Interviewer: The target is a DUF3168 domain-containing protein, with this sequence: MELPLRAALIAWLAADPVLASGLNAVVEEAPSSTSLPWLAIASSASTDWSCKTAPGREVRVALELHCRGDRPDTAADLVAAIEARVESLPRTQGPLQVAAIQFLRARAEQRGESRRAILLEYRFRLMAA

The starting design is a 63-residue minibinder: GETGEAFDITYDAETNTVELSYGDESVVVPASDREALRVEARRLAPEALPDAELLLEQAIRRQ

Modelled complex:
Amino acid sequence: MELPLRAALIAWLAADPVLASGLNAVVEEAPSSTSLPWLAIASSASTDWSCKTAPGREVRVALELHCRGDRPDTAADLVAAIEARVESLPRTQGPLQVAAIQFLRARAEQRGESRRAILLEYRFRLMAA
Amino acid sequence: GETGEAFDITYDAETNTVELSYGDESVVVPASDREALRVEARRLAPEALPDAELLLEQAIRRQ
Repeated sequence: MELPLRAALIAWLAADPVLASGLNAVVEEAPSSTSLPWLAIASSASTDWSCKTAPGREVRVALELHCRGDRPDTAADLVAAIEARVESLPRTQGPLQVAAIQFLRARAEQRGESRRAILLEYRFRLMAA
Repeated sequence: GETGEAFDITYDAETNTVELSYGDESVVVPASDREALRVEARRLAPEALPDAELLLEQAIRRQ
């Protein structure tokens, strides 16, 4: 369930008009030579979340936005767009049903050379459709 | 200098609380208390205030 969720989430984020125009990449793995800003999956993990009648997984996905450190208003706009897009992920994803999406945590740090890294982590509860 | 410190928020849906952390210090605030969230974020991370303000919209939106 983790791999198809990751692919669906990235495709959904990449299709958002605000993110498509505001980001140079929306990818599953951090790019090596893409201009700022860009969005990637920093990490993901899954655990069992089965109920009595159906198999299920709980998947945590940490998204990482890299942007210029001197543009906090632009970073805030991008974060808001990412948030809204994640929370609007269609609940039917092929053979998967997304039962819940829950914000878990966020982190912001400056990484030298005027770079800002924003981590956004969500928990998805998935069941077979 | 060492400005690589991260401002971190963690939401607990069961208690509806937010843990704010910066460096070695953290504080737990009710997610519904917007003024306390702002006050504690400014106290914890005065040198990273733009990052703190950016992330507080996450915590406040959970209302």

Where do they meet?

Designer: The binder's first strand pairs with a target strand through backbone hydrogen bonds at Leu104, Ala106 and Ala108. Its second helix covers a nonpolar patch that includes target Ala76, Val79, Phe103 and Ile118, bordered by the charged Glu83, Glu87 and Arg116. All structures and binding effects here are computed estimates, untested by experiment.

Interviewer: Each round mutates the best design so far, the parent. Does Y11I give the target a stronger partner than the starting design?

Designer: No, an equivalent one is predicted, so the parent stays. Binder Tyr11, in the first strand, rests against target Phe103 and makes a backbone hydrogen bond with Leu104. Isoleucine does both too, which suggests that these contacts don't require an aromatic ring.

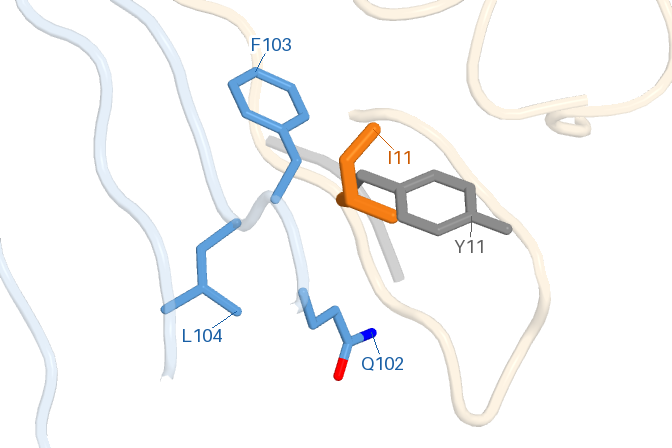
Y11I beside target Gln102, Phe103 and Leu104, with the old side chain gray, the new one orange and target residues blue. These views use one predicted model apiece and draw its polar contacts as dashes; the description keeps to bonds found in a majority of the models.

Interviewer: Say we put G4Y and I9W into the binder. Gain, loss, or no real change?

Designer: A predicted loss. In the parent, loop residue Gly4 has no lasting target contact, while Ile9 lies against target Phe103 and Ala106 and pairs with the Ala106 backbone. The variant cannot be placed reliably on the target. Tryptophan may be too bulky for the paired strand, but replacing a flexible glycine could also matter.

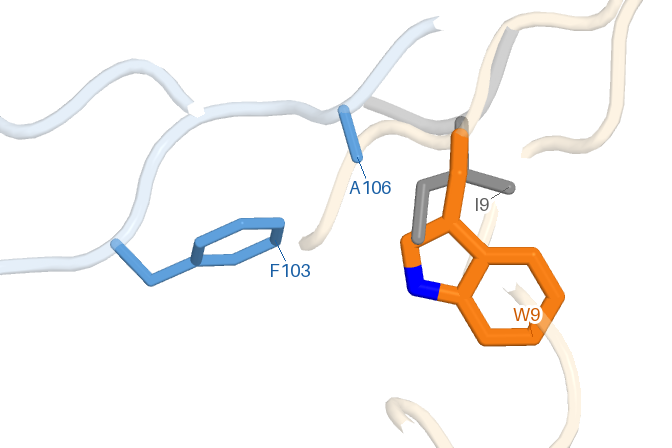
I9W with target Phe103 and Ala106.

Interviewer: Is it true that L55R with Q58H would leave binding unaffected?

Designer: No, binding is expected to drop. On the binder's second helix, Leu55 covers target Ala106, Arg107 and Ala108, whereas arginine only grazes Ala80 and Glu83. His58 keeps the hydrogen bond that Gln58 makes to target Glu83. The binder shifts, bringing its Ala59 onto Phe103 but pulling its Asp51 off Ala108 and Arg116, and its Leu54 off Ala75. Putting a charge where leucine packs is a plausible cause, though the mutations aren't separated.

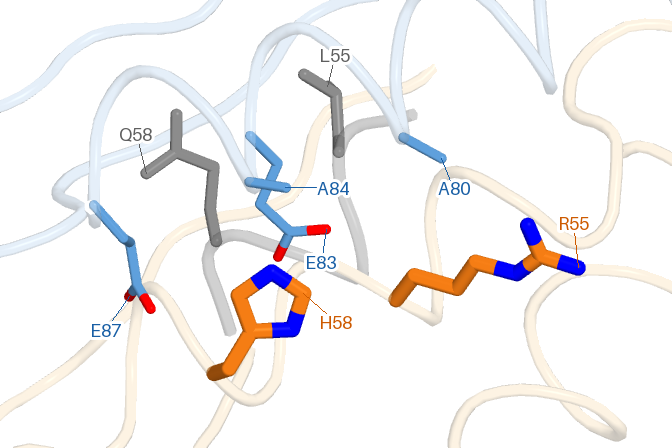
L55R and Q58H with target Ala80, Glu83, Ala84 and Glu87, the old binder laid onto the new pose.

Interviewer: Does the binder bind better with A59F?

Designer: Yes, far better in the prediction, and this becomes the parent. Ala59, on the second helix, makes no consistent contact, but phenylalanine reaches target Phe103. Bringing aromatic rings together buries nonpolar surface, which probably explains the gain. It comes even though binder Ile9 loses its packing against Phe103 and Ala106, and binder Gln58 its packing against Glu83.

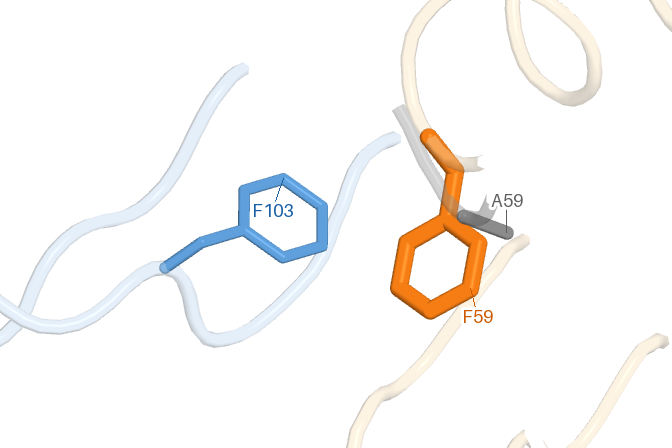
A59F with target Phe103.

Interviewer: What consequence do E5V and F7Q have for binding?

Designer: Modelled binding becomes weaker. Binder Phe7 pairs with the backbone of target Ala108, but Gln7 pairs with Gln110, and the faint contact from loop position 5 moves the same way. Binder Ile9 switches its backbone partner from Ala106 to Ala108, so the strand has slid along the target. Binder Asp8 loses its salt bridge to Arg105 and lands beside the like-charged Glu109. That slip probably accounts for the loss, whichever mutation triggers it.

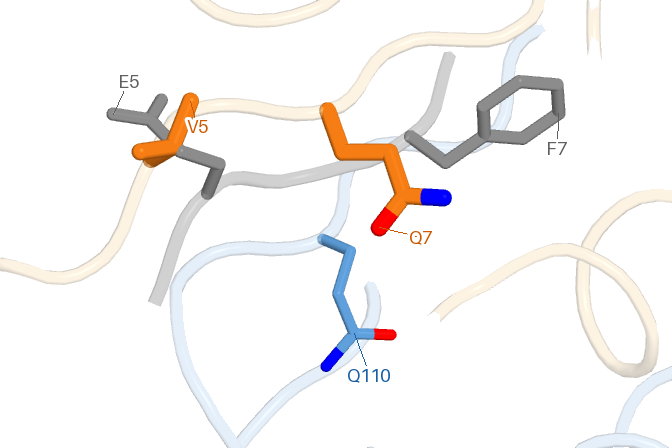
F7Q and E5V with target Gln110, the old binder laid onto the new pose.

Interviewer: Would Q58V hurt the binder's grip?

Designer: Yes, it is predicted to weaken binding. In the current parent, Gln58 hydrogen bonds to the backbone of target Ala76 and lies against Val79 and Ala80. Valine keeps only the Val79 contact. It is shorter and has no polar side-chain group, so both reach and hydrogen bonding may count.

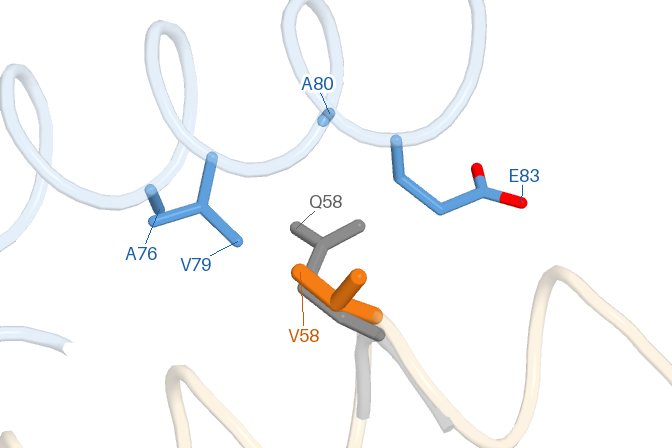
Q58V with target Ala76, Val79, Ala80 and Glu83.

Interviewer: Does Q58I give the target a stronger partner than the parent?

Designer: No, a weaker one, as computed. Isoleucine finds target Phe103 but gives up glutamine's contacts with Ala76, Val79 and Ala80. Taken with valine, this suggests that a branched nonpolar side chain cannot make up for glutamine's polar tip. Both replacements also tend to suit a helix less well.

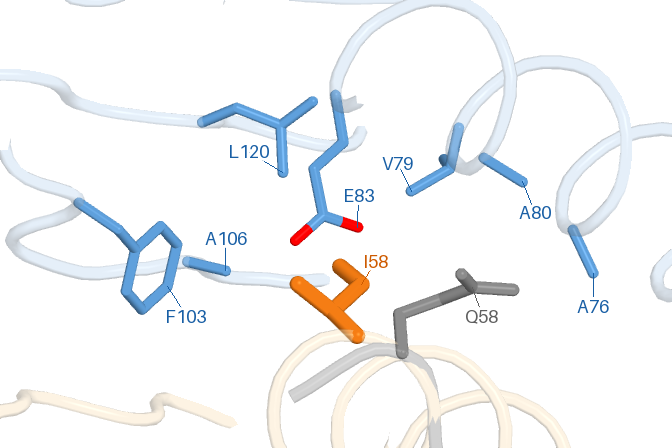
Q58I with target Ala76, Val79, Ala80, Glu83 and Phe103 among the residues drawn.

Interviewer: Say we introduce Y11M and R61V. Gain, loss, or no real change?

Designer: A loss is predicted. Met11 preserves tyrosine's contacts with target Phe103 and Leu104. On the helix, Arg61 only brushes target Ala80 in this parent, and valine has no stable contact. Binder Ile9 and Phe59 gain some packing, while binder Leu54 loses Ile118. These mixed changes don't clearly explain the result.

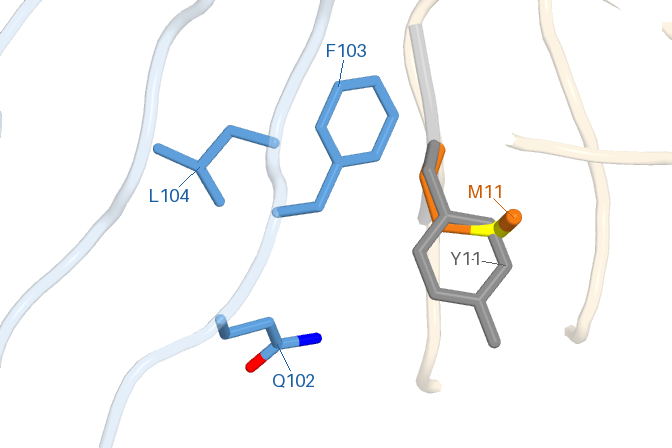
Y11M with target Gln102, Phe103 and Leu104.

Interviewer: Is it true that F59L would leave binding unaffected?

Designer: No, predicted binding drops. Binder Phe59 sits against target Phe103, which leucine hardly reaches, and renewed packing of binder Gln58 on Glu83 doesn't compensate. Being nonpolar seems insufficient here without the ring's reach or flat face.

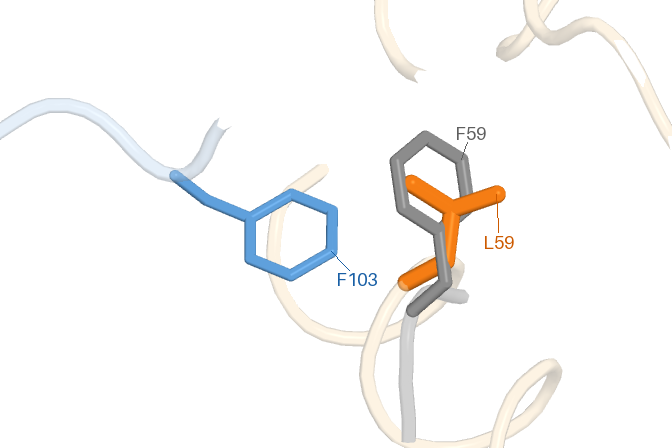
F59L with target Phe103.

Interviewer: Does the binder bind better with D51A and L54S?

Designer: No, worse in the model. Binder Asp51 lies against target Ala108, hydrogen bonds to Gln110 and forms a salt bridge with Arg116; alanine just skims Ala108 and Arg116. Further along the helix, Leu54 fills the patch of target Ala75, Ala76, Val79 and Ile118, where the small, polar serine only grazes Ala76. Either the lost polar contacts or the lost packing could be responsible.

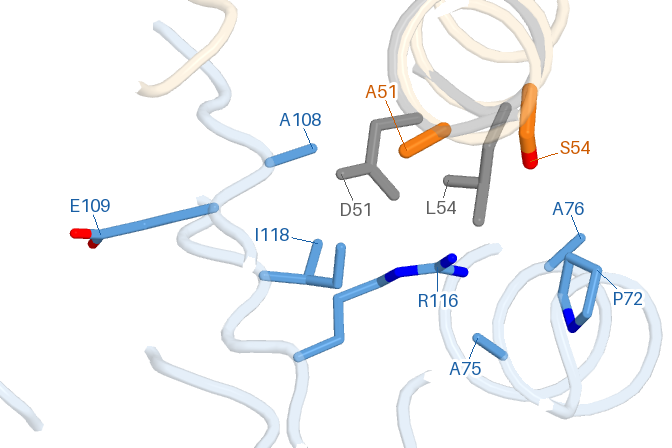
L54S and D51A with target residues including Ala75, Ala76, Ala108, Arg116 and Ile118.

Interviewer: What does F7V do to binding?

Designer: Essentially nothing is predicted to change, and the parent keeps Phe7. Both residues make the backbone hydrogen bond with target Ala108. This position seems to contribute through its main chain, and valine is well suited to a strand. The earlier slip with Gln7 and Val5 cautions against assuming that any residue would do.

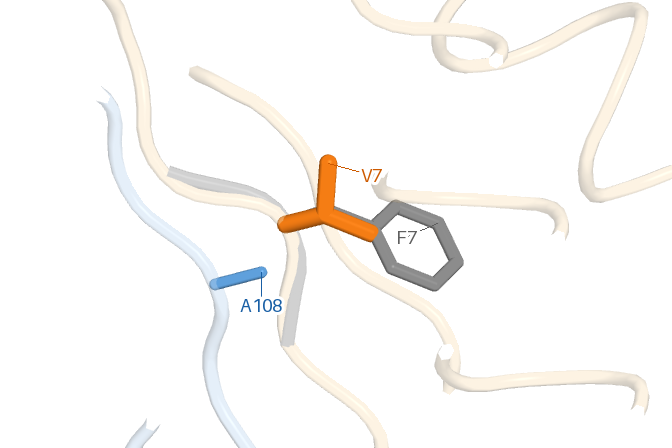
F7V with target Ala108.

Interviewer: Would D51T hurt the binder's grip?

Designer: Yes, weaker binding is expected. Threonine still rests against target Ala108 and Arg116, but lacks aspartate's salt bridge to Arg116 and hydrogen bond to Gln110. Packing alone appears insufficient at this position.

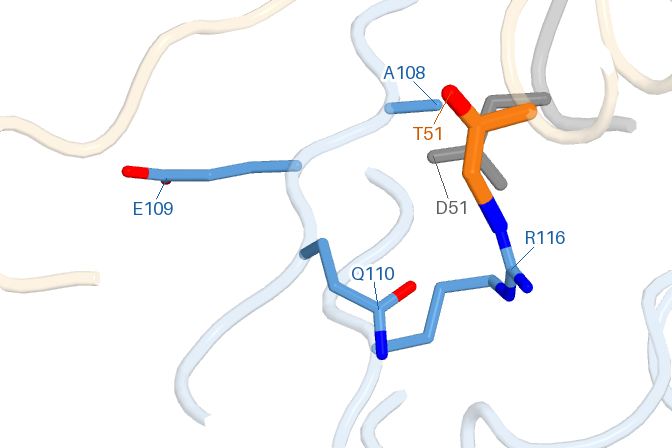
D51T with target Ala108, Glu109, Gln110 and Arg116.

Interviewer: Do D8E and R62K give the target a stronger partner?

Designer: Yes, a stronger one is predicted, and both join Phe59 in the new parent. On the strand, Glu8 keeps aspartate's salt bridge to target Arg105 and, being longer, also lies against Arg107. On the helix, Arg62 touches target Phe103 and pairs with Glu83; lysine leaves Phe103 but forms salt bridges with both Glu83 and Glu87. Binder Gln58 also gains a hydrogen bond to Glu83. Better placement of the charged side chains may be the reason, but neither mutation can take the credit alone.

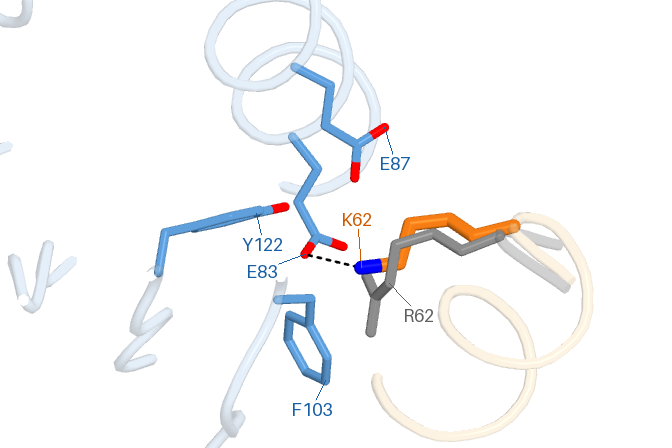
R62K with target Glu83, Glu87, Phe103 and Tyr122.

Interviewer: Say we make E8D and F59I. Gain, loss, or no real change?

Designer: A computed loss. Binder Asp8 retains the salt bridge to target Arg105 but no longer rests on Arg107. Ile59 still contacts target Phe103, and binder Gln58 trades Ala80 for Val79. Losing the ring would fit the leucine result, although the shorter acid may contribute too.

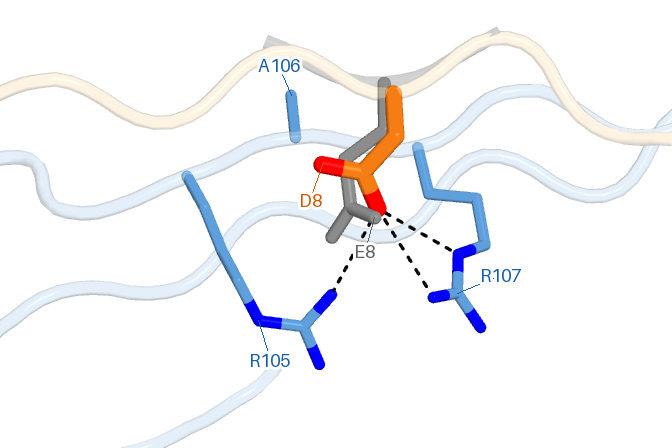
E8D with target Arg105, Ala106 and Arg107.

Interviewer: Is it true that P50D with D51N would leave binding unaffected?

Designer: Yes, essentially unaffected in the prediction, so the parent stays. Binder Pro50, on the second helix, lightly touches target Pro72 and Arg116, while aspartate settles against Pro72. Asn51 stays on target Ala108, loses the Gln110 hydrogen bond and replaces the Arg116 salt bridge with a hydrogen bond. The mutations could each be neutral, or they could offset one another.

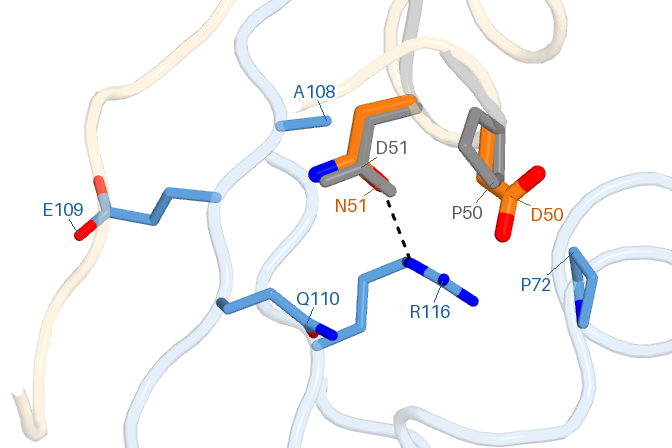
D51N and P50D with target Pro72, Ala108, Glu109, Gln110 and Arg116.

Interviewer: Does the binder bind better with A13P and D51N?

Designer: No, modelled binding is about the same, and neither is kept. In a binder loop, Pro13 makes fuller contact with target Gln102 than alanine does, with no evident net benefit. Asn51 again hydrogen bonds to target Arg116 in place of the salt bridge.

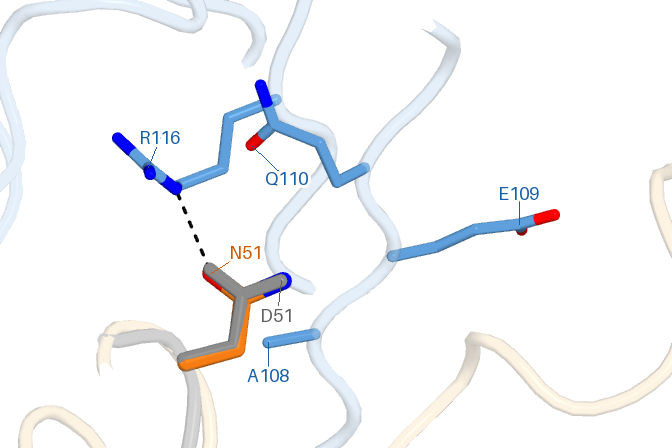
D51N with target Ala108, Glu109, Gln110 and Arg116.

Interviewer: What consequence does D51N have by itself?

Designer: None to speak of in predicted binding, so Asp51 stays. Asparagine keeps the packing on target Ala108 and hydrogen bonds to Arg116, so the negative charge and the Gln110 bond appear dispensable. Threonine, which fares worse in the earlier parent, makes no polar bond to Arg116. The likely requirement is a side chain that can bond to that arginine, charged or not.

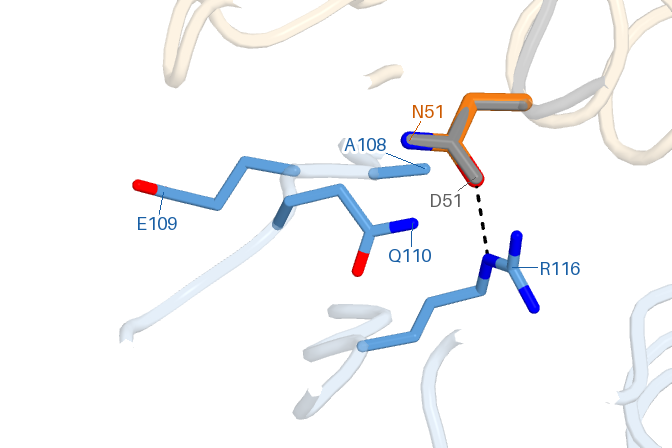
D51N with target Ala108, Glu109, Gln110 and Arg116.

Interviewer: Which design comes out best overall?

Designer: The one carrying D8E, A59F and R62K. It is predicted to bind far better than the start, and its interface is modelled with confidence. Its sequence is: GETGEAFEITYDAETNTVELSYGDESVVVPASDREALRVEARRLAPEALPDAELLLEQFIRKQ

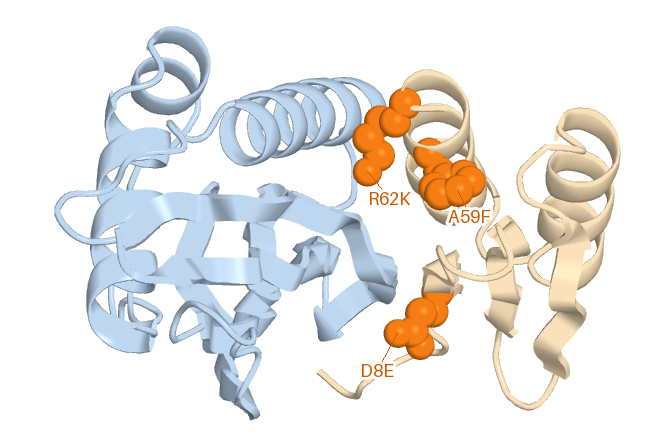
The whole final complex, with the target pale blue, the binder pale orange and the side chains changed by D8E, A59F and R62K as orange spheres.

Interviewer: What does this target want from a binder?

Designer: The predictions favor a paired strand beside a well-packed helix. Binder positions 7, 9 and 11 hold the backbone of target Ala108, Ala106 and Leu104, with valine tolerated at 7 and isoleucine at 11. On the helix, the clearest preference is phenylalanine at 59 against target Phe103. Binder Ile9, Leu54 and Leu55 supply further nonpolar packing, though the evidence for each comes from paired mutations.

Around that core, the predictions favor matched polar groups: aspartate or asparagine at 51 for target Arg116, glutamine at 58 near Glu83, and the combination of glutamate at 8 for Arg105 with lysine at 62 for Glu83 and Glu87. They argue against a smaller side chain at 59, valine or isoleucine at 58, threonine at 51, and combinations that put tryptophan at 9, make 54 or 55 polar, or slide the strand out of register.